Fitting a nanobody to the peroxide stress protein YaaA

The starting design is a 116-residue nanobody that rests against YaaA from Actinomycetes mainly through two loops, CDR2 and CDR3.

Target: MLLLLPPSEGKFAPDYGPTLDLDRLSFPELNQARSKVLSALMEVSRREDAAQSLNVGAKGAKEIIAQRDILTAPCAPARQIYTGVLYEAAQLHQGDDVMVFSGLFGVTRGEDFIPSYRLSMNVSLPGIGPLKTFWRNELAGWMPSKTMMRQVNGSQSQTISGTCNEIAIDHCPEDAEIEDIVDLRSELYRVTGPSSTEAHTRWWNIRIVDSKNKTISHMAKHYRGLLARALLDAPSQSVDEVARTIGTVTVEPKADVCQLTLVPENL

Starting binder: QLQLVESGGGLVQAGGSMRLSCAASGTISLYSMGWHRQAPGKQRELVAKIVGTSTSYDDSVKGRFTISRDNTKNTVYLQMNSLKVEDTAVYYCAAVPWIGTTRLYWGQGTQVTVSS

The two are predicted to dock like this:
């Protein structure tokens, strides 16, 4: 099971820690794109119009100044950097495997060491253009994949990342399992989606509503975080069964996606 | 468990048509049903998928192939039109519950050979 999370605007800025090392981040194929975005962010953050260009209010002014030197900033695991309502509810800890999408890195894992920063996907950067379009292009054909342990001449440490059609074996095992992908991202960060060519995944879209079937924007982040925690605590249970511990669930299966609608019990 | 048996494969000329069938041993309305293919020396790829009345196709077969199902016969079909030599492969029927467990069920496959 793979959880796709949005970033949060609220972040913890570590007082100490290692500096950013792109070679230690997950998904090293993104490092050229990450370098371009980092350079553009540092450039914009030095400009007189930085707050306007980055669409940042007065509260973000210190973050703009700090990220001029983002390459020397202390880093911590991404699961600790993001402090918004979703993350407050999710209570992520070491061993929780999540994928976090962002305007700066594209996608990272929860254990990846990143600095605090201020960059919305909804801006344009010099030499990059519209950032959402940039990441859609850079992640075109990129799919979340489960990591598999494989045996290679008695070694058990080698990890295979990818789907069956990307695995370095002759064929998919007959008993291969479907990977559940649970999309908890906000719309702004949905730069990837289900693929018609991905044979071994089942994609879940999560919609959180009140009893009148209306979107509950403020509380939705809270319940997305609670669902993330519940899924991480019950890896052997199905997504729809875990969601039923939080409220009333309706599932509408489609060929590309399972639409899950959750009405939280305490609403 | 669910058993799947493909039939209807064989030799066909380029530009021709063929219909594959997949008979299931159980109720298919509870499953996402799919057709996959594996050409010699290539990885197995998803060709078409159906859940209820919702369908999805690989771009290489859109407009040429049609997946359908008959829940009363527990059978899934793949209608293949305007066949090309590159459509030559072993075609496999696959099933997974559309909710709950993530276990895949496979048929044994049926050979489709498209000659020029």
């Amino acid at each position: 099971m793979l959880l796709l999370l949005p970033p949060s605007e609220g972040k913890f800025a570590p007082d100490y820690g290692p500096t950013l090392d792109l070679d230690r981040l997950s998904f090293p194929e993104l490092n050229q794109a990450r370098s371009k975005v980092l350079s553009a962010l540092m450039e914009v953050s030095r400009r007189e119009d930085a707050a306007q260009s980055l669409n940042v209010g007065a509260k973000g002014a210190k973050e703009i100044i700090a990220q001029r030197d983002i390459l020397t900033a202390p880093c911590a695991p991404a699961r600790q950097i993001y402090t918004g309502v979703l993350y407050e509810a999710a209570q992520l800890h070491q061993g929780d495997d999540v994928m976090v999408f962002s305007g700066l890195f594209g996608v990272t894992r929860g254990e990846d060491f990143i600095p605090s920063y201020r960059l919305s996907m909804n801006v344009s950067l010099p030499g990059i253009g519209p950032l959402k379009t940039f990441w859609r292009n850079e992640l075109a054909g990129w799919m979340p994949s489960k990591t598999m342990m494989r045996q290679v001449n008695g070694s058990q440490s080698q990890t295979i990342s990818g789907t069956c059609n990307e695995i370095a074996i002759d064929h998919c095992p007959e008993d291969a399992e479907i990977e559940d992908i649970v999309d908890l991202r906000s719309e702004l960060y949905r730069v990837t989606g289900p693929s018609s060519t991905e044979a071994h995944t089942r994609w879940w879209n999560i919609r959180i509503v009140d009893s009148k079937n209306k979107t509950i924007s403020h509380m939705a982040k809270h319940y997305r975080g609670l669902l993330a925690r519940a899924l991480l605590d019950a890896p052997s249970q199905s997504v729809d069964e875990v969601a039923r511990t939080i409220g009333t669930v309706t599932v509408e299966p489609k060929a590309d996606v399972c639409q899950l609608t959750l009405v939280p019990e305490n609403l | 468990q669910l058993q799947l048996v493909e039939s209807g494969g064989g030799l066909v000329q380029a530009g021709g048509s063929m219909r594959l069938s997949c008979a299931a041993s159980g109720t298919i309305s509870l499953y996402s049903m799919g057709w996959h293919r594996q050409a010699p020396g290539k990885q197995r790829e998803l060709v078409a998928k159906i859940v209820g009345t919702s369908t999805s196709y690989d771009d290489s077969v859109k407009g040429r192939f049609t997946i359908s199902r008959d829940n009363t016969k527990n059978t899934v079909y793949l209608q293949m039109n305007s066949l090309k030599v590159e459509d030559t492969a072993v075609y496999y029927c696959a099933a997974v519950p559309w909710i709950g467990t993530t276990r895949l069920y496979w048929g044994q496959g049926t050979q489709v050979t498209v000659s020029s």

Numbering runs sequentially along each chain, without an antibody scheme. The binder's CDR2, including K49 and S54, meets the target from P253 to D256. Its CDR3, including positions 96 to 104, covers target I178, W204, V251 and P253, and forms backbone hydrogen bonds to target R202. All structures and effects here are computed predictions, untested by experiment.

How does binding shift, if at all, with I99->E + G100->N? It is predicted to shift downward, and the variant cannot be placed reliably. Binder I99 originally lies against target W204 and V251, a greasy patch that may suit a charged glutamate poorly, though either mutation could be responsible.

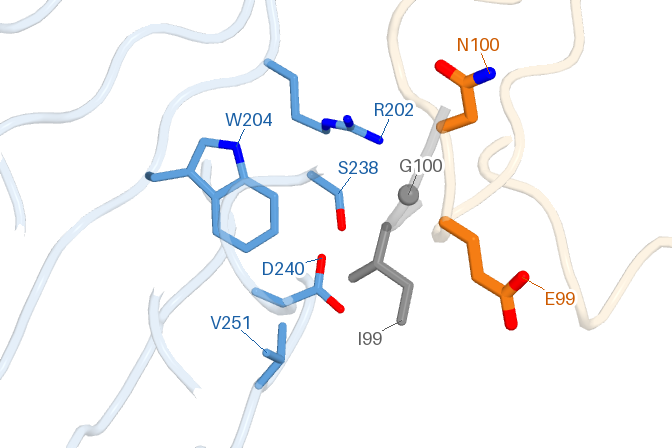
I99->E + G100->N overlaid on the earlier pose, with old side chains gray, new ones orange, and target residues including W204 and V251 blue. Each close-up shows one of several predicted models, with close polar atoms joined by dashes; the description keeps to bonds found in a majority of the models.

What happens to binding if we go with G100->D + T101->S? Predicted binding gets weaker, with no dependable pose. Both original residues bond to target R202 through their backbones, so losing glycine's flexibility might distort that arrangement.

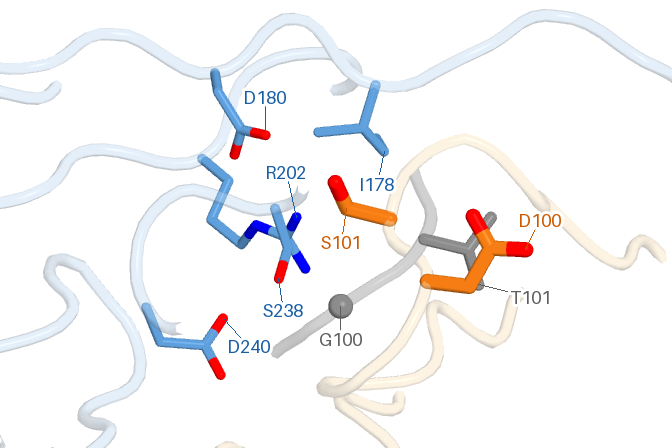
G100->D + T101->S overlaid on the earlier pose, near target D180, R202 and D240.

Would S54->I + W98->D compromise the binder's hold? Yes, the modelled hold weakens, and its geometry is uncertain. Isoleucine lacks the hydroxyl with which S54 bonds to the backbone of target A255, while aspartate puts a charge where W98 covers nonpolar target V251 and P253. Either could be costly.

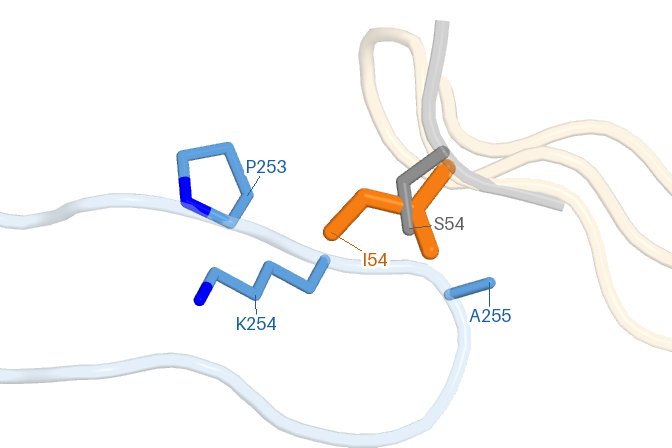
S54->I overlaid on the earlier pose, beside target P253, K254 and A255.

Would S54->R + L104->I hurt the binder's grip? Yes, it is expected to weaken. In the starting design, S54 touches target K254 and L104 leans on target I178. Arginine might repel that lysine, but there is no trustworthy pose to confirm it.

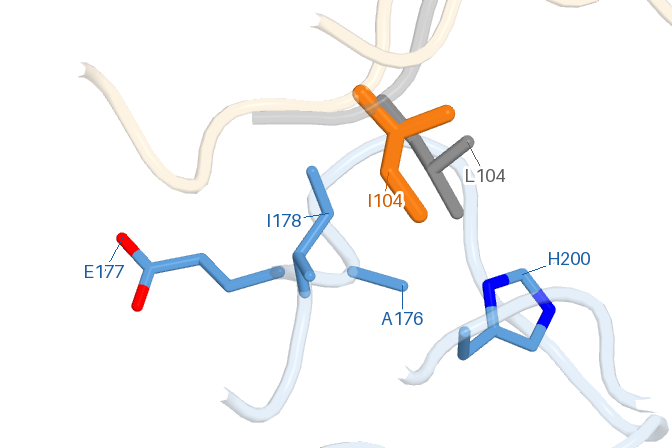
L104->I beside target I178 and H200.

Which way does binding move with S54->K + T102->S? It moves down in the prediction, leaving the placement unresolved. Lysine again brings positive charge near target K254, and serine drops a methyl group from a residue that sits against target I178. Their effects cannot be separated.

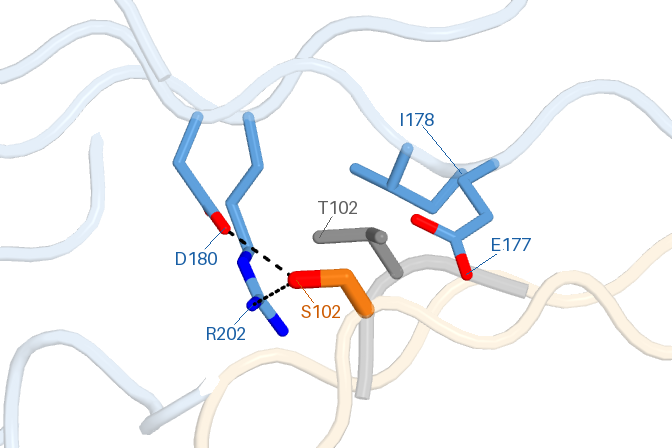
T102->S near target I178, D180 and R202.

What does T101->D + T102->Y do to binding? Computed binding weakens, and no clear pose emerges. The original threonines hydrogen-bond to target R202 and I178, respectively. Added charge or bulk may unsettle this stretch of CDR3.

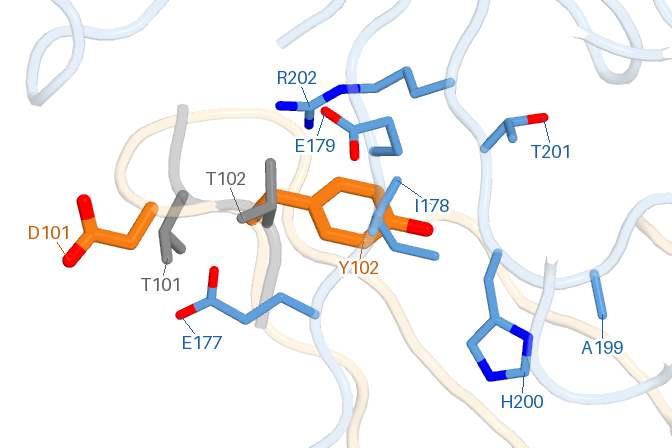
T101->D + T102->Y overlaid on the earlier pose, near target I178 and R202.

Is I99->T + T101->P likely to loosen the hold? No, the hold is predicted to tighten, and this variant replaces the start as the working design. T99 keeps the contacts with target W204 and V251 and also reaches target D240, to which the binder's G100 backbone now bonds.

P101 gives up the backbone bond to target R202 and only grazes it. Proline may compensate by stiffening the loop, while threonine may suit a spot that is partly greasy and partly polar.

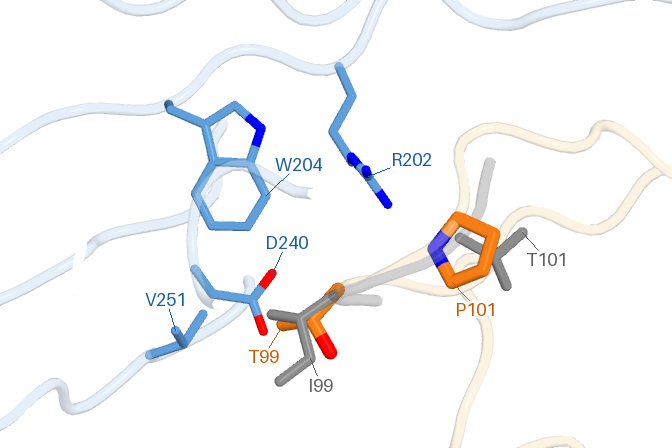
I99->T + T101->P among target R202, W204, D240 and V251.

Would the grip suffer with K49->F + G100->N? Yes, the predicted loss is large, and the binder has no convincing placement. Phenylalanine cannot reproduce the bond from K49 to the backbone of target A255. Asparagine may also disturb the G100 backbone bonds to target R202 and D240.

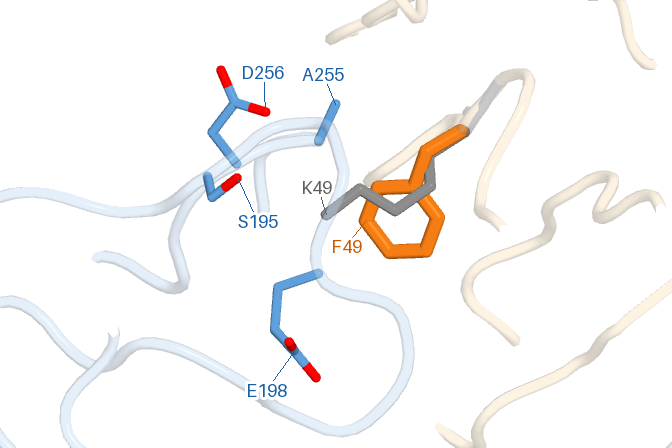
K49->F overlaid on the earlier pose, near target E198, A255 and D256.

How does binding shift with K49->I + S54->R? It shifts far downward in the model, with no reliable structure to inspect. Both original side chains bond to the backbone of target A255, so replacing them together plausibly removes an anchor for CDR2.

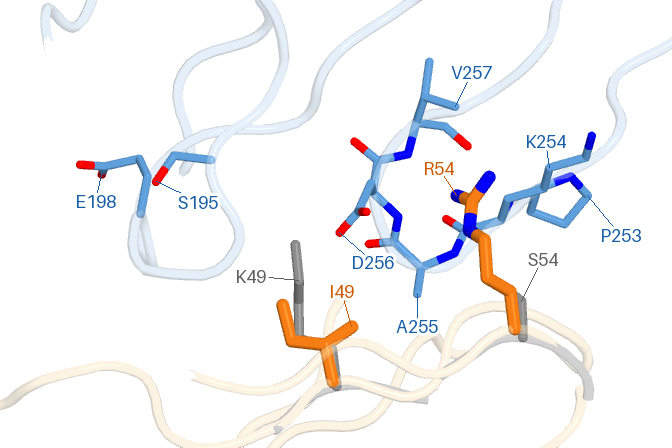
K49->I + S54->R overlaid on the earlier pose, beside target K254, A255 and D256.

What happens if we go with T99->V + L104->I? Predicted binding gets weaker. V99 still meets target W204, D240 and V251, and I104 still meets target I178, but binder G100 loses its backbone bond to D240. Valine resembles threonine without the hydroxyl, hinting that polarity helps here, although I104 may share the blame.

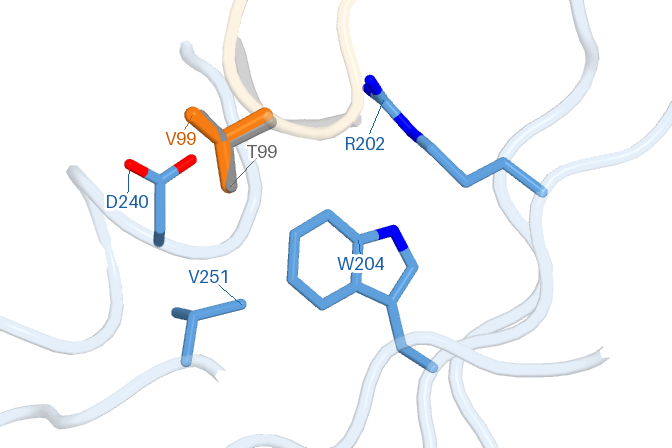
T99->V among target W204, D240 and V251.

Would V96->F + T102->L compromise the hold? Probably not, as the computed hold stays about the same, and neither mutation is carried forward. The binder shifts, and position 96 trades target I178 for T201 and R202. L102 loses the hydrogen bonds to target I178 but lies against I178, E179, D180 and R202. This broader packing may offset the lost bonds, which include the one from binder K49 to target A255.

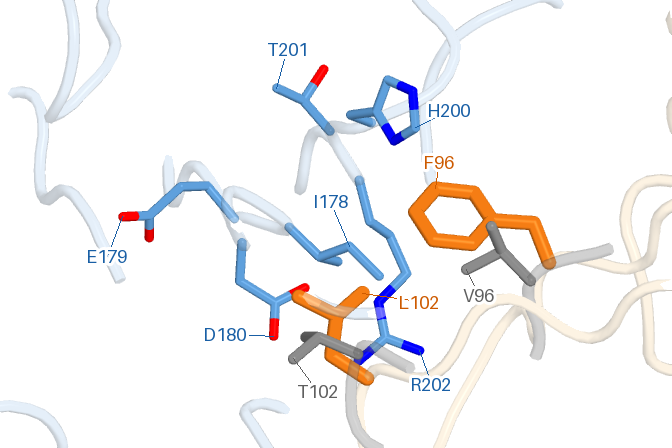
V96->F + T102->L near target I178, D180, T201 and R202.

Would W98->I hurt the grip? No, it greatly improves the predicted grip and joins the working design. Isoleucine keeps contact with target P253 but lets go of V251. The binder repositions, and its K49 gains a salt bridge to target D256. This mutation acts alone, so the gain belongs to it, perhaps because the bulky tryptophan prevents a better overall fit.

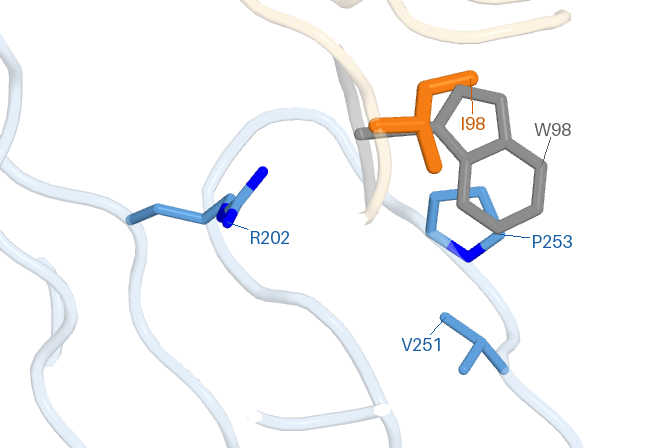
W98->I beside target R202, V251 and P253.

Does binding shift with S54->V? It shifts downward in the prediction. Valine touches target A255 but loses serine's hydrogen bond there and its contact with target K254. As the pose moves, binder K49 also releases A255, and binder L46 leaves target A199. The small hydroxyl seems to help seat CDR2.

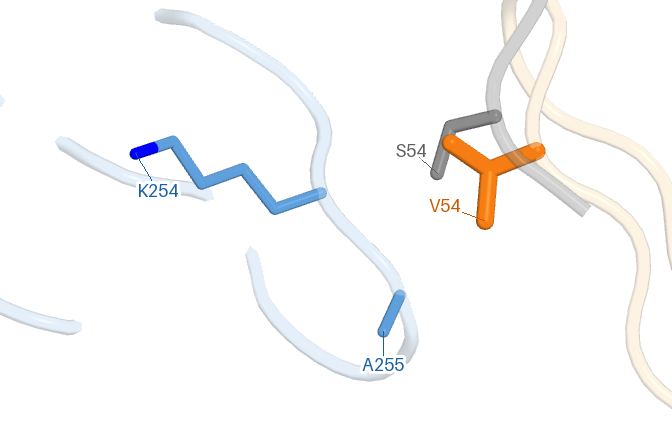
S54->V beside target K254 and A255.

What becomes of binding with S54->Q? It is expected to weaken. Glutamine preserves both the contact with target K254 and the bond to target A255, yet binder K49 no longer rests against A255 and binder S56 loses its bond to target D256. Size therefore appears to matter as well as hydrogen bonding.

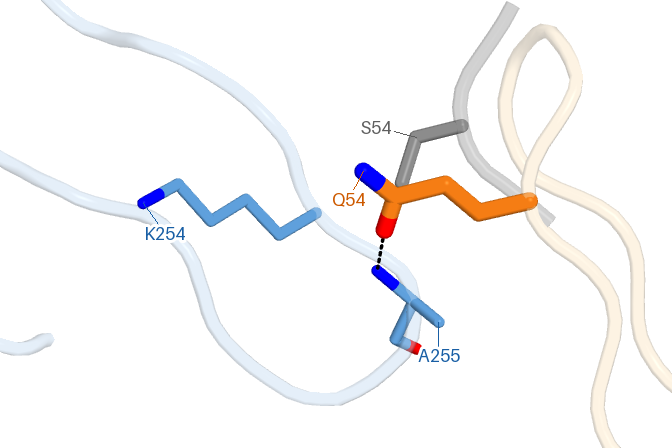
S54->Q beside target K254 and A255.

Would I28->V + T102->A loosen the hold? No, the modelled hold tightens, and both mutations enter the working design. Binder position 28, in CDR1, has no consistent target contact before or after. A102 stays against target I178 without threonine's hydrogen bonds. The pose shifts, breaking the bond from binder S56 to target D256 and parting binder T99 from target W204. These contacts do not explain the gain.

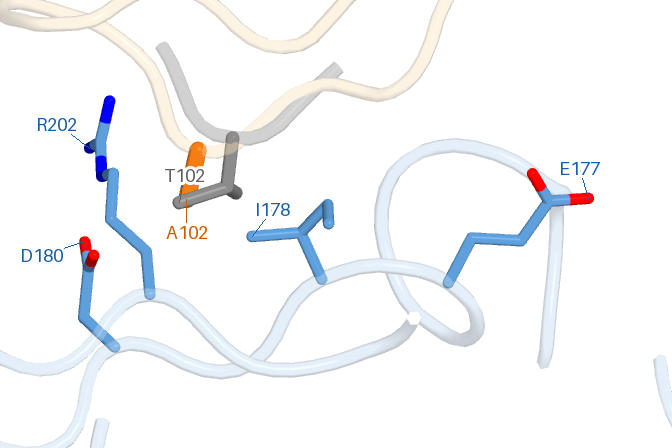
T102->A near target I178, D180 and R202.

Would A102->Q + R103->Q hurt the grip? Yes, predicted binding falls sharply. Q102 keeps contact with target I178 and bonds to target D180. Q103 bonds to the backbone of target A176, whereas R103 only brushes target E174 and I178, and binder T99 regains target W204. Removing a positive charge near an acidic stretch might outweigh these additions, but the contacts leave the cause open.

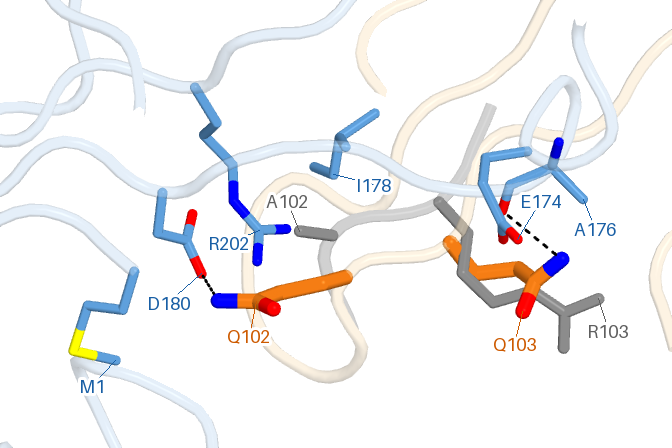
A102->Q + R103->Q near target E174, A176, I178 and D180.

The best design in the series carries I28->V + W98->I + I99->T + T101->P + T102->A. It is predicted to bind far better than the start, with a confidently modelled interface.

Final binder: QLQLVESGGGLVQAGGSMRLSCAASGTVSLYSMGWHRQAPGKQRELVAKIVGTSTSYDDSVKGRFTISRDNTKNTVYLQMNSLKVEDTAVYYCAAVPITGPARLYWGQGTQVTVSS

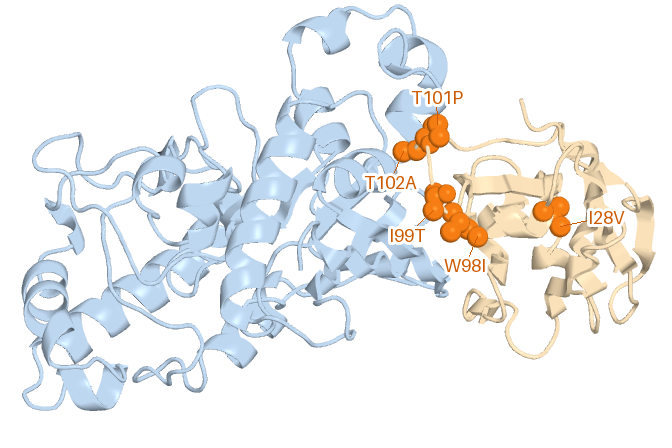
The whole final complex, with the target pale blue, the binder pale orange, and side chains that differ from the start as orange spheres.

For this target, the predictions favor a CDR3 that offers backbone bonds and modestly sized side chains. Binder P97 and G100 bond to target R202, and G100 also bonds to target D240. Isoleucine at 98 suits target P253 much better than tryptophan does, and threonine at 99, paired with proline at 101, fits beside target V251 and D240. Nonpolar V96, A102 and L104 cover target I178, while framework H36 and L46 rest on target A199.

In CDR2, the predictions favor lysine at 49 for the backbone of target A255, with valine at 51 and a small serine at 54 alongside. They argue against enlarging S54. More tentatively, because the evidence comes from paired mutations, they discourage replacing binder K49, G100, R103 or L104, or placing acidic side chains at positions 98 to 101. Extra hydrogen bonds alone are no guarantee of better predicted binding.